The target is a TubC N-terminal docking domain-containing protein from Aquabacterium sp.

Target sequence: MDDFFALPAFKPQDALVNLRRQLRELKLTERAGGELVRFELAGDTVVELKAEADAIAARIARRPARTPEWDSRRIASSADLRAFADDAKKRVSRWAEDRD

Starting antibody Fv, with VH and VL each numbered sequentially: VH: QVQLVQSGGEVKKPGASVKVSCKASGYTFTSYYISWVRQAPGQGLEWMGWIIFSFGITNYEQKFQGRVTMTTDTSTGTAYMELRSLTSDDTAVYYCARLDFFASSSGYIEAFDVWGQGTTVTVSS VL: DIQLTQSPDSLAVSLGERATINCKSSQSLYLEVDKKSDLAWYQQKPGQPPKLLIYWASKRASGVPDRFSGSGSGTDFTLTISSLQAEDVAVYYCQQNFLVPYTFGGGTKVDIK

This is the structural model for those sequences.
């Protein structure tokens, strides 16, 4: 009964662990950056994440560059988490094709 | 109190398929990873793949790619693993296991902290 | 893929004596953000699923007796049973969740001498 209707409350720290795992599987290199978690593609930072009290503050590069243009996202739900992970997968795939 | 309860053992002929279920109870979480791990008689443990329970996103070990399908039913809290084109080499105990991401006073656990009881699949001619 | 090599394959230890099991990874399991190595140890008794003993290379899981300890970092890891008990007869596996495919060591069978 309880399992049927219960979605867990969004916990940014738990969600961050999940998202970090998914980004590593995209072959992005995880780096520590103070309170930020950074992910690099071929030496360029393409994702930055920070867990806050009620959300993950995220940004993702429009394309890899030393100083990229960023798209900012607020991840405050499991749906937001999935949407961000799907977006990252699509961008990384496109960036790989553009380099060929 | 957290449990993973698997479906019962099965006997199959070569070429058949098997679908094993793994029902989670005692708690709900939409982002958990469920891994499937098998163990042939007298052998070690072999990771087959994972599924993110609520999203249905999968990652399969290469040797099973094309033969395995992992799915979830969020309304029942159940994960499934289907293995097709069985051979005698697929005779094993099949486990589901949860990768725990919940933080604790000691930090989060990056390990399989809850295992199903196992499902014996025997493939014989 | 990350290979985990356990040694020895089997060992026999007298009750109350120390058992030492080694696990070597083909590449570093160290996570910079966590400042910990992503290596776990499991105990498996006949007819049972594996049971988590150690995670993060050295953290004891809930309910695991103090005689079990893990050490090491990067590529070289050790599980130690400081005073072997009868109930510790089992096969022990190391395992990494650092990167797919997730892999297990080949196992170490521990028996009473």
């Amino acid at each position: 009964m309880d399992d049927f209707f219960a979605l867990p409350a969004f916990k940014p720290q738990d969600a961050l662990v999940n998202l970090r795992r998914q980004l590593r599987e995209l072959k992005l290199t995880e780096r520590a950056g103070g309170e930020l978690v950074r992910f690099e593609l071929a030496g360029d930072t393409v994702v930055e994440l920070k867990a806050e009290a009620d959300a993950i503050a995220a940004r993702i590069a429009r394309r890899p560059a030393r100083t990229p243009e960023w798209d900012s996202r607020r991840i405050a739900s499991s749906a937001d988490l999935r949407a961000f992970a799907d977006d990252a997968k699509k961008r990384v795939s496109r960036w790989a094709e553009d380099r060929d | 109190q957290v449990q993973l309860v698997q479906s019962g053992g099965e006997v199959k002929k070569p070429g058949a398929s098997v679908k094993v279920s793994c029902k989670a109870s005692g708690y709900t979480f939409t982002s958990y990873y469920i891994s499937w791990v098998r163990q042939a008689p007298g052998q070690g443990l072999e990771w087959m793949g994972w599924i993110i329970f609520s999203f249905g996103i999968t990652n399969y070990e290469q040797k099973f790619q094309g033969r395995v399908t992992m799915t979830t039913d969020t309304s029942t809290g159940t994960a499934y693993m289907e293995l097709r084109s069985l051979t005698s080499d697929d005779t094993a105990v099949y486990y589901c296991a949860r990768l725990d991401f919940f933080a604790s006073s000691s930090g989060y656990i990056e390990a399989f902290d809850v295992w199903g009881q196992g499902t014996t699949v025997t493939v014989s001619s | 893929d990350i290979q985990l090599t356990q040694s020895p394959d089997s060992l026999a230890v007298s009750l109350g004596e120390r058992a030492t099991i080694n696990c070597k990874s083909s590449q570093s399991l160290y996570l910079e953000v966590d400042k910990k190595s992503d290596l776990a140890w499991y105990q498996q008794k006949p007819g049972q699923p594996p049971k988590l003993l150690i995670y993060w290379a050295s953290k004891r899981a809930s309910g695991v007796p103090d005689r079990f300890s893990g050490s090491g970092s990067g590529t070289d890891f050790t599980l130690t049973i400081s005073s072997l008990q009868a109930e510790d007869v089992a096969v022990y596996y190391c395992q990494q969740n650092f990167l797919v495919p997730y892999t297990f060591g080949g196992g170490t069978k521990v028996d009473i001498k």

All structures and binding changes here are computational predictions, not measurements.

## Variant 1: CDR-H1 and CDR-L1

I'm tempted to drop VH T28H with VL V33K. Would I miss a better binder?

Result: No, predicted binding declines. VH Thr28 rests against target Asp3, and VL Val33 nestles among target Arg20, Glu30, Ala32 and Val37. A long, charged lysine may fit that niche poorly, but the variant has no reliable pose to check.

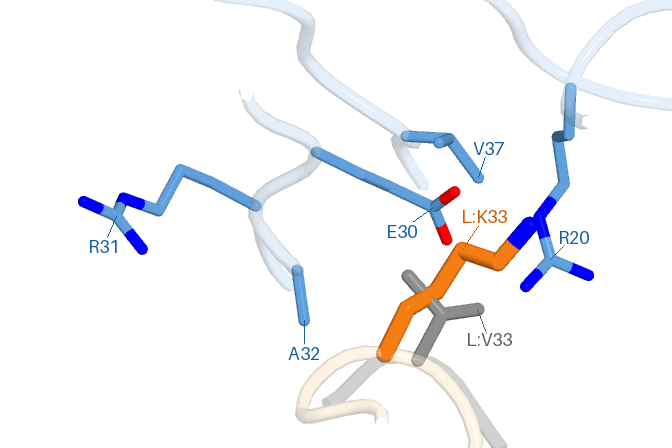
VL V33K overlaid on the earlier pose near target Arg20, Glu30, Ala32 and Val37, with the old side chain gray, the new orange and target residues blue. Only one of the repeated predictions is pictured each time, with dashes for its possible hydrogen bonds; the text follows the consensus of the predictions, so the two can differ.

## Variant 2: CDR-H2 and CDR-L3

Would VH F55I with VL N97T bind less well than the incumbent, the best design so far?

Result: Yes, less well in the model. VH Phe55 lies against target Ser78 and Arg82. Its backbone hydrogen-bonds to Arg82, and that of VL Asn97 to target Arg21. Both replacements branch near the backbone and might distort their loops, though the new pose is uncertain.

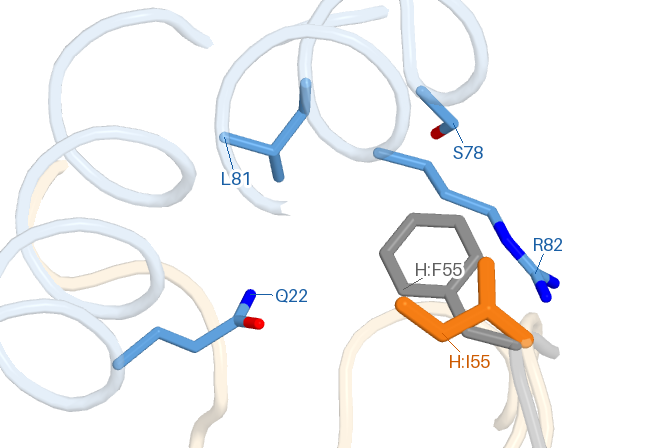
VH F55I overlaid on the earlier pose near target Ser78 and Arg82.

## Variant 3: CDR-L3

I'm worried VL Y102N might wreck binding. Should I be?

Result: No, predicted binding improves greatly, making this the incumbent. The tyrosine's hydrogen bond to target Arg21 goes, and asparagine makes no lasting contact. However, VL Leu99 now packs against target Glu25, and the VL Val100 backbone hydrogen-bonds to it. Removing the ring perhaps lets the loop settle closer.

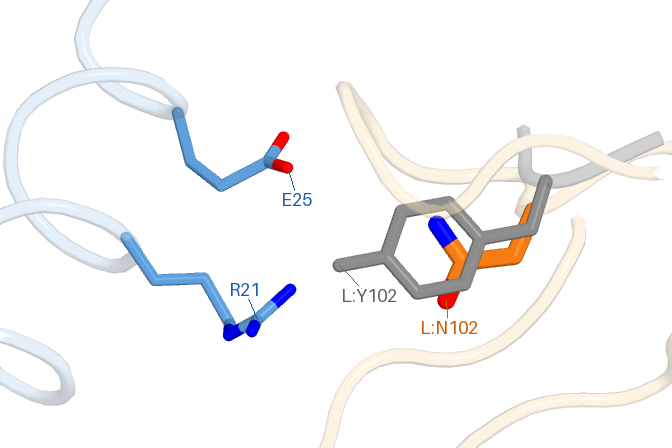
VL Y102N with target Arg21 and Glu25.

## Variant 4: CDR-H1

Is VH Y27R with VH Y32K a gain or a loss?

Result: A predicted loss. Position 27 only grazes target Phe4 with either side chain, and position 32 has no steady contact either way. VH Phe102 even gains packing against target Asn18, so the contacts leave the decline unexplained.

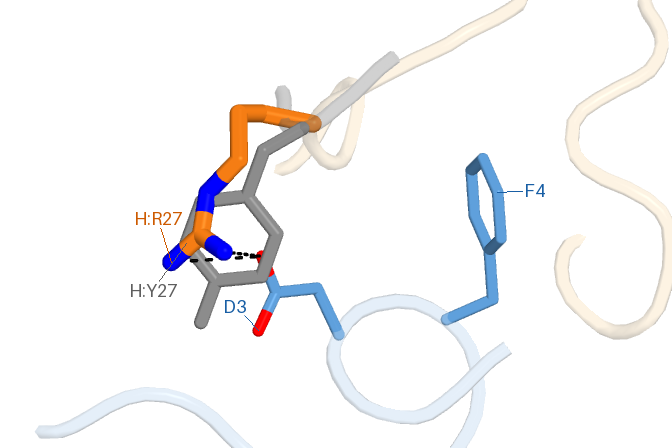
VH Y27R with target Asp3 and Phe4.

## Variant 5: CDR-L3

Which tag fits VL N97Q: better, worse or tie?

Result: Worse, as computed. Asn97 hydrogen-bonds through its backbone to target Arg21, whereas glutamine merely brushes target Arg24. The extra methylene may shift the loop enough to break that bond.

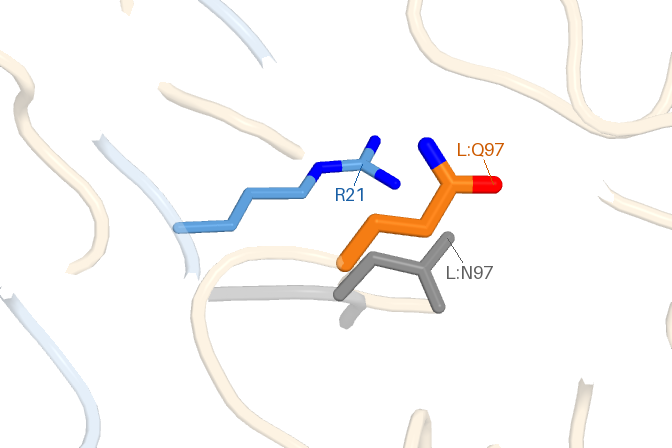
VL N97Q with target Arg21.

## Variant 6: CDR-H3 and CDR-L1

Would dropping VH F101I with VL E32Y mean missing a better binder?

Result: No, predicted binding falls sharply. VH Phe101 covers target Val17 and Asn18, while isoleucine reaches only Val17. VL Glu32 forms a salt bridge with target Arg31 and a hydrogen bond to the target's Ala32 backbone. Neutral tyrosine loses both, a plausible cost, though neither mutation is isolated.

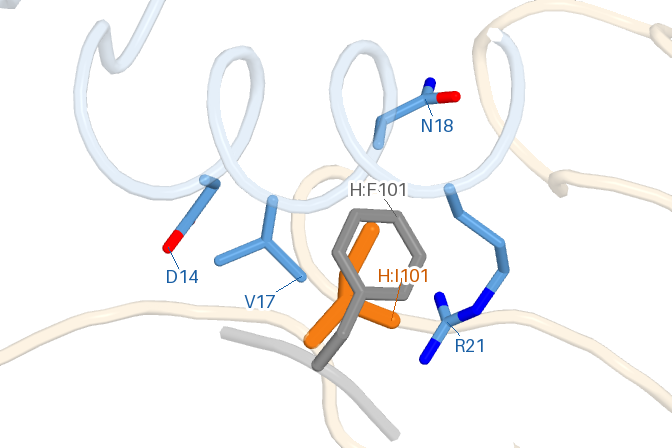
VH F101I with target Val17 and Asn18.

## Variant 7: CDR-L1 and CDR-L3

Would VL D34L with VL V100Y bind less well than the incumbent?

Result: Yes, far less well in the model, with no trustworthy pose. VL Asp34 sits near the like-charged target Glu30 but forms a salt bridge with target Arg20, which leucine cannot. Tyrosine may also crowd target Glu25, where VL Val100 packs and bonds through its backbone.

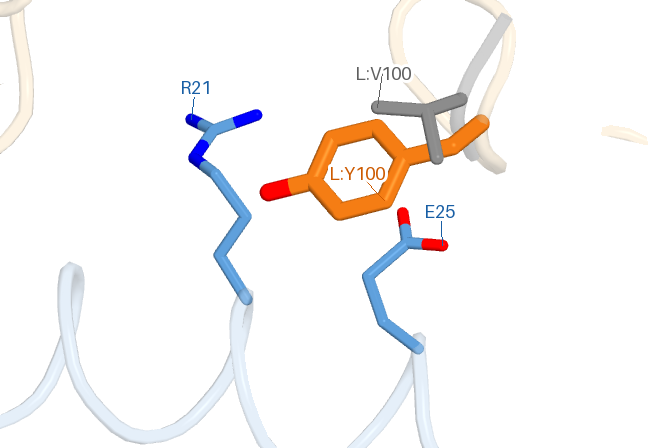
VL V100Y overlaid on the earlier pose near target Arg21 and Glu25.

## Variant 8: CDR-H3 and CDR-L3

Should I worry about VH Y108V with VL V100S?

Result: Yes, binding is predicted to worsen. VL Ser100 keeps the backbone bond to target Glu25 and trades packing for a second hydrogen bond. VH Val108 still touches target Val17, but VH Tyr33 loses its hydrogen bond to target Asn18. Shrinking residue 108 may loosen the VH side.

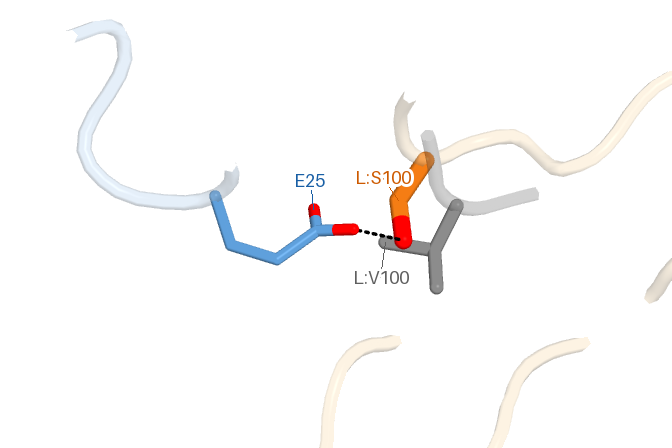
VL V100S with target Glu25.

## Variant 9: CDR-L3

Is VL L99R with VL V100S a gain or a loss?

Result: A predicted gain, and both mutations enter the incumbent. Serine again bonds twice to target Glu25. VL Arg99 keeps leucine's packing on Glu25 but leaves target Arg24, which gains a salt bridge with VH Glu110. These polar links may explain the gain, though the credit cannot be divided.

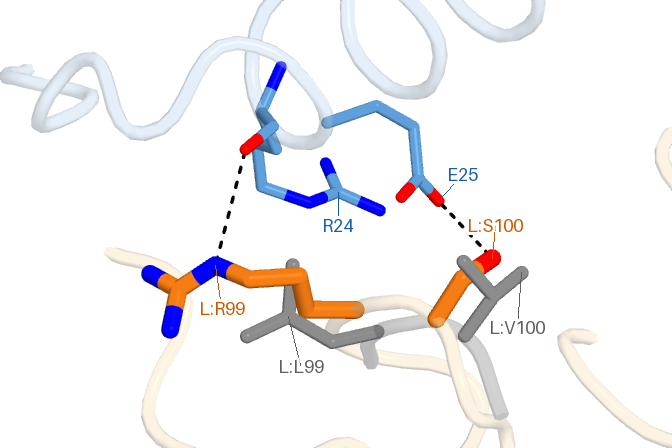
VL L99R and V100S with target Arg24 and Glu25.

## Variant 10: CDR-H3

How would you tag VH F101K: better, worse or tie?

Result: A predicted tie, so the incumbent stays. Lysine gives up the ring's packing on target Val17 and Asn18. VH Phe29 also leaves target Phe5, and the VH Ala103 backbone loses its bond to target Asp14. The contacts do not explain the tie, which suggests this ring is dispensable.

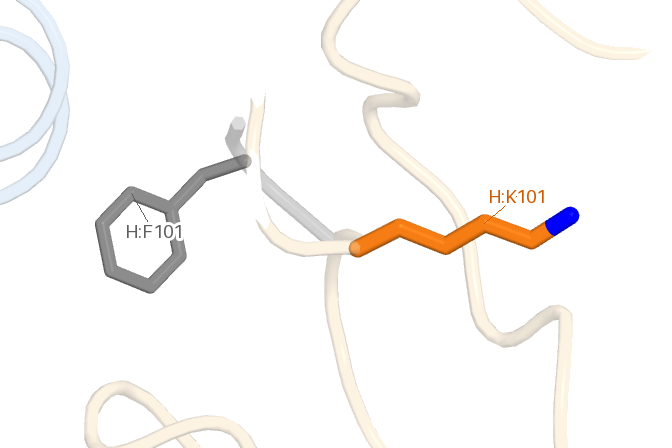
VH F101K, with the old binder overlaid on the new pose and no target residue close enough to draw.

## Variant 11: CDR-H2 and CDR-L3

I'm tempted to skip VH F55E with VL F98L. Would I miss a better binder?

Result: Yes, predicted binding improves, and this becomes the incumbent. VH Phe55 packs against target Ser78, while glutamate only skims Ser78 and Arg82, forming no salt bridge. VL Leu98 retains the backbone bond to target Arg24 and adds packing there. Leucine may fit the arginine better, but the pair is only tested together.

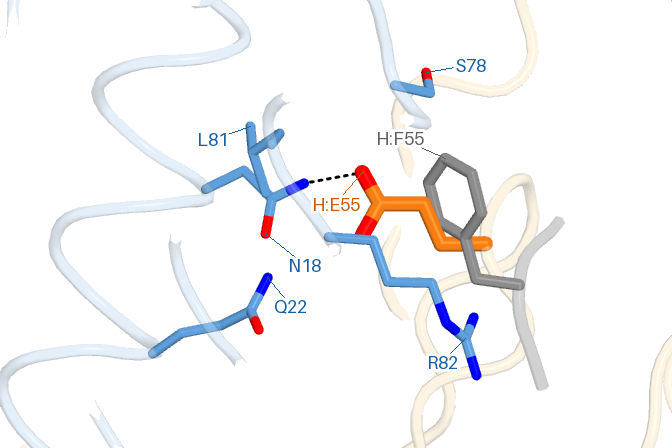
VH F55E with target Ser78 and Arg82.

## Variant 12: CDR-H2

Would VH I57S with VH N59R bind less well than the incumbent?

Result: Yes, less well by prediction. VH Arg59 turns a hydrogen bond to target Glu25 into a salt bridge, and VH Ser105 gains contacts with target Gln13 and Asp14. But VH Ser57 loses isoleucine's packing on target Arg82, VH Ile52 leaves target Gln22, and VH Tyr33 loses its bond to target Asn18. These losses apparently outweigh the gains.

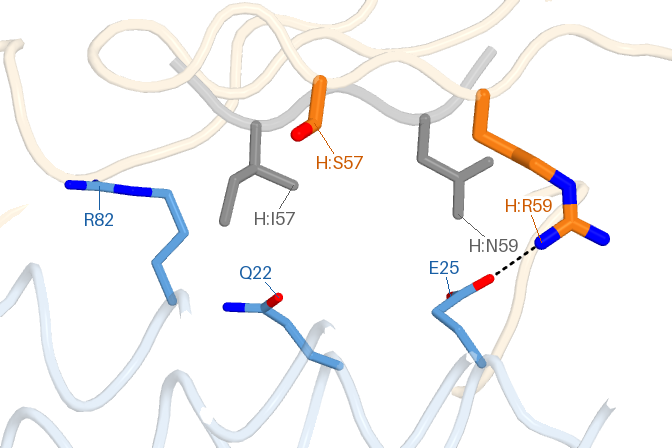
VH N59R and I57S with target Gln22, Glu25 and Arg82.

## Variant 13: CDR-H3 and CDR-L3

Might VH Y108W with VL L98W wreck binding?

Result: Yes, predicted binding worsens greatly. VH Trp108 still packs on target Val17 but loses tyrosine's hydrogen bond to target Arg20. VL Trp98 keeps both contacts with target Arg24. VH Phe101 gains target Arg21, while VH Ile52 leaves target Gln22, hinting that the bulkier rings shift the fit.

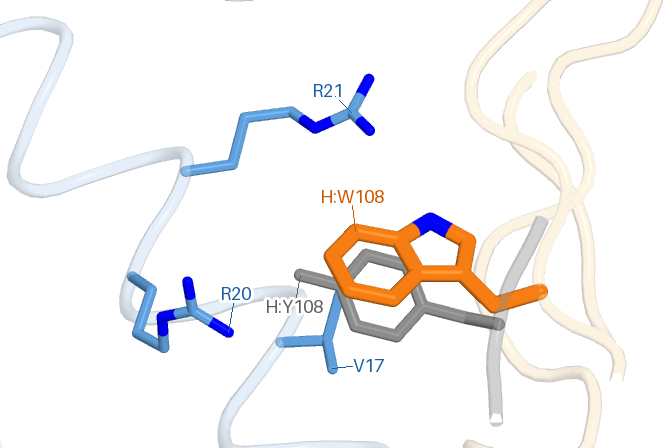
VH Y108W with target Val17, Arg20 and Arg21.

## Variant 14: CDR-H3 and CDR-L1

Do you see VH E110Y with VL L31Q as a gain or a loss?

Result: A large predicted loss, without a dependable pose. VH Glu110 forms salt bridges with target Arg21 and Arg24, and VL Leu31 packs against Arg24. Removing both the charge and the nonpolar neighbour probably leaves these helical arginines poorly matched.

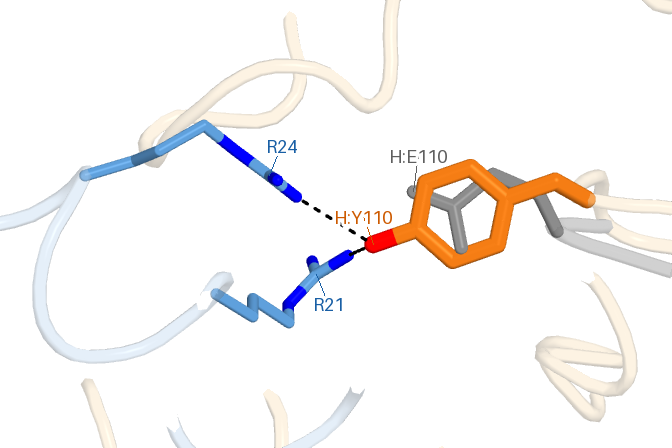
VH E110Y with target Arg21 and Arg24.

## Variant 15: CDR-H2 and CDR-L1

Is VH I57L with VL L31T better, worse or a tie?

Result: Far worse, as modelled. VH Leu57 loses the packing on target Arg82 and barely reaches target Gln22. VL Thr31 abandons target Arg24 and grazes target Glu30. VL Asp34 escapes its like-charge contact with Glu30, but side-chain shape and reach seem to matter more.

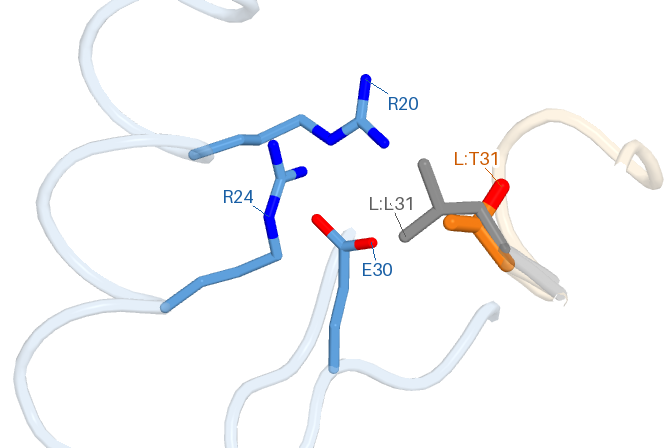
VL L31T with target Arg20, Arg24 and Glu30.

## Variant 16: CDR-H3 and CDR-L1

If I drop VH L99D with VL L31R, do I miss a better binder?

Result: No, predicted binding drops steeply. VH Asp99 replaces packing on target Arg21 with a salt bridge, but VH Glu110 loses its own bridge there. VL Arg31 trades leucine's packing for likely repulsion from target Arg20 and Arg24, and VL Leu98 stops packing on Arg24.

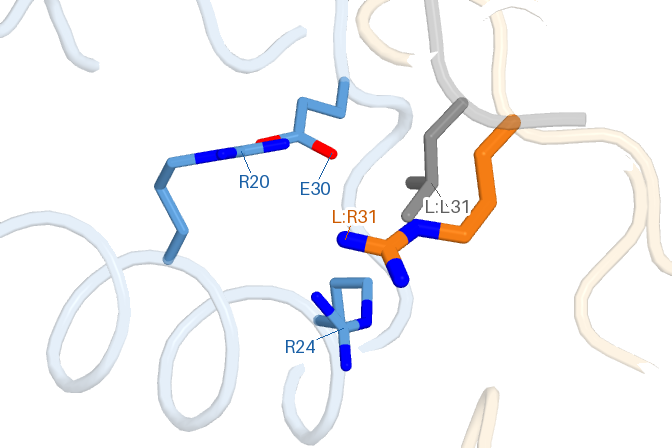
VL L31R with target Arg20, Arg24 and Glu30.

## Variant 17: CDR-H3

Would VH L99Y with VH Y108D bind less well than the incumbent?

Result: Yes, far less well in the model. VH Tyr99 packs on target Arg21 as leucine does. VH Asp108 scarcely touches target Val17 and loses the hydrogen bond to target Arg20. Aspartate seems too short to replace tyrosine, though crowding at 99 may contribute.

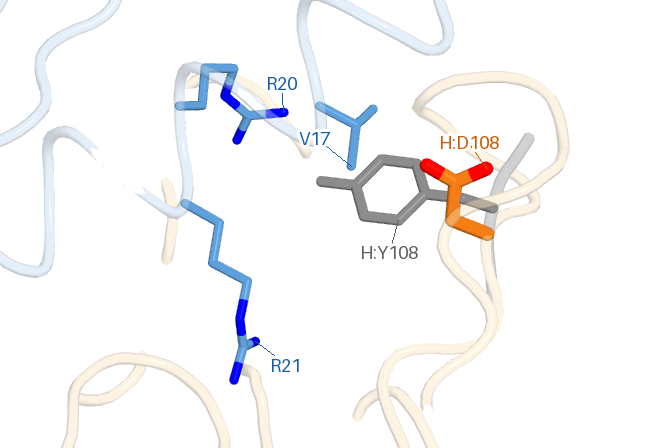
VH Y108D with target Val17, Arg20 and Arg21.

## What the target wants

The best design is variant 11, carrying VH F55E and VL F98L, L99R, V100S and Y102N. It has a confidently modelled interface and is predicted to bind far better than the start.

Final sequence: VH: QVQLVQSGGEVKKPGASVKVSCKASGYTFTSYYISWVRQAPGQGLEWMGWIIFSEGITNYEQKFQGRVTMTTDTSTGTAYMELRSLTSDDTAVYYCARLDFFASSSGYIEAFDVWGQGTTVTVSS VL: DIQLTQSPDSLAVSLGERATINCKSSQSLYLEVDKKSDLAWYQQKPGQPPKLLIYWASKRASGVPDRFSGSGSGTDFTLTISSLQAEDVAVYYCQQNLRSPNTFGGGTKVDIK

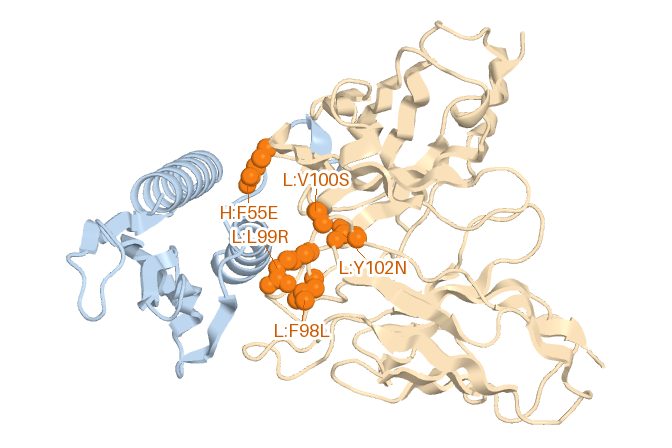
The final complex, with the target pale blue, the binder pale orange and side chains that differ from the start as orange spheres.

The interface centres on the target helix bearing Val17, Arg20, Arg21, Arg24 and Glu25. Most mutations come in pairs, so individual preferences are inferences.

The predictions favor acidic partners for the target's arginines: VH Glu110 for Arg21 and Arg24, VL Asp34 for Arg20, and VL Glu32 for Arg31. They also favor medium-sized nonpolar side chains alongside: VH Leu99 at Arg21, VL Leu31 and Leu98 at Arg24, VL Val33 at Arg20, and VH Ile57 at Arg82.

VH Tyr108 suits the span from target Val17 to Arg20, offering both a ring and a hydroxyl. Target Glu25 takes hydrogen bonds from VH Asn59 and VL Ser100, while asparagine at VL 102 is favored over tyrosine.

The predictions argue against removing those acids, placing positive charge near target Arg20 and Arg24, lengthening VL Asn97, or putting bulky rings at VL 98 and 100. A new salt bridge that comes at the expense of existing packing is also disfavored.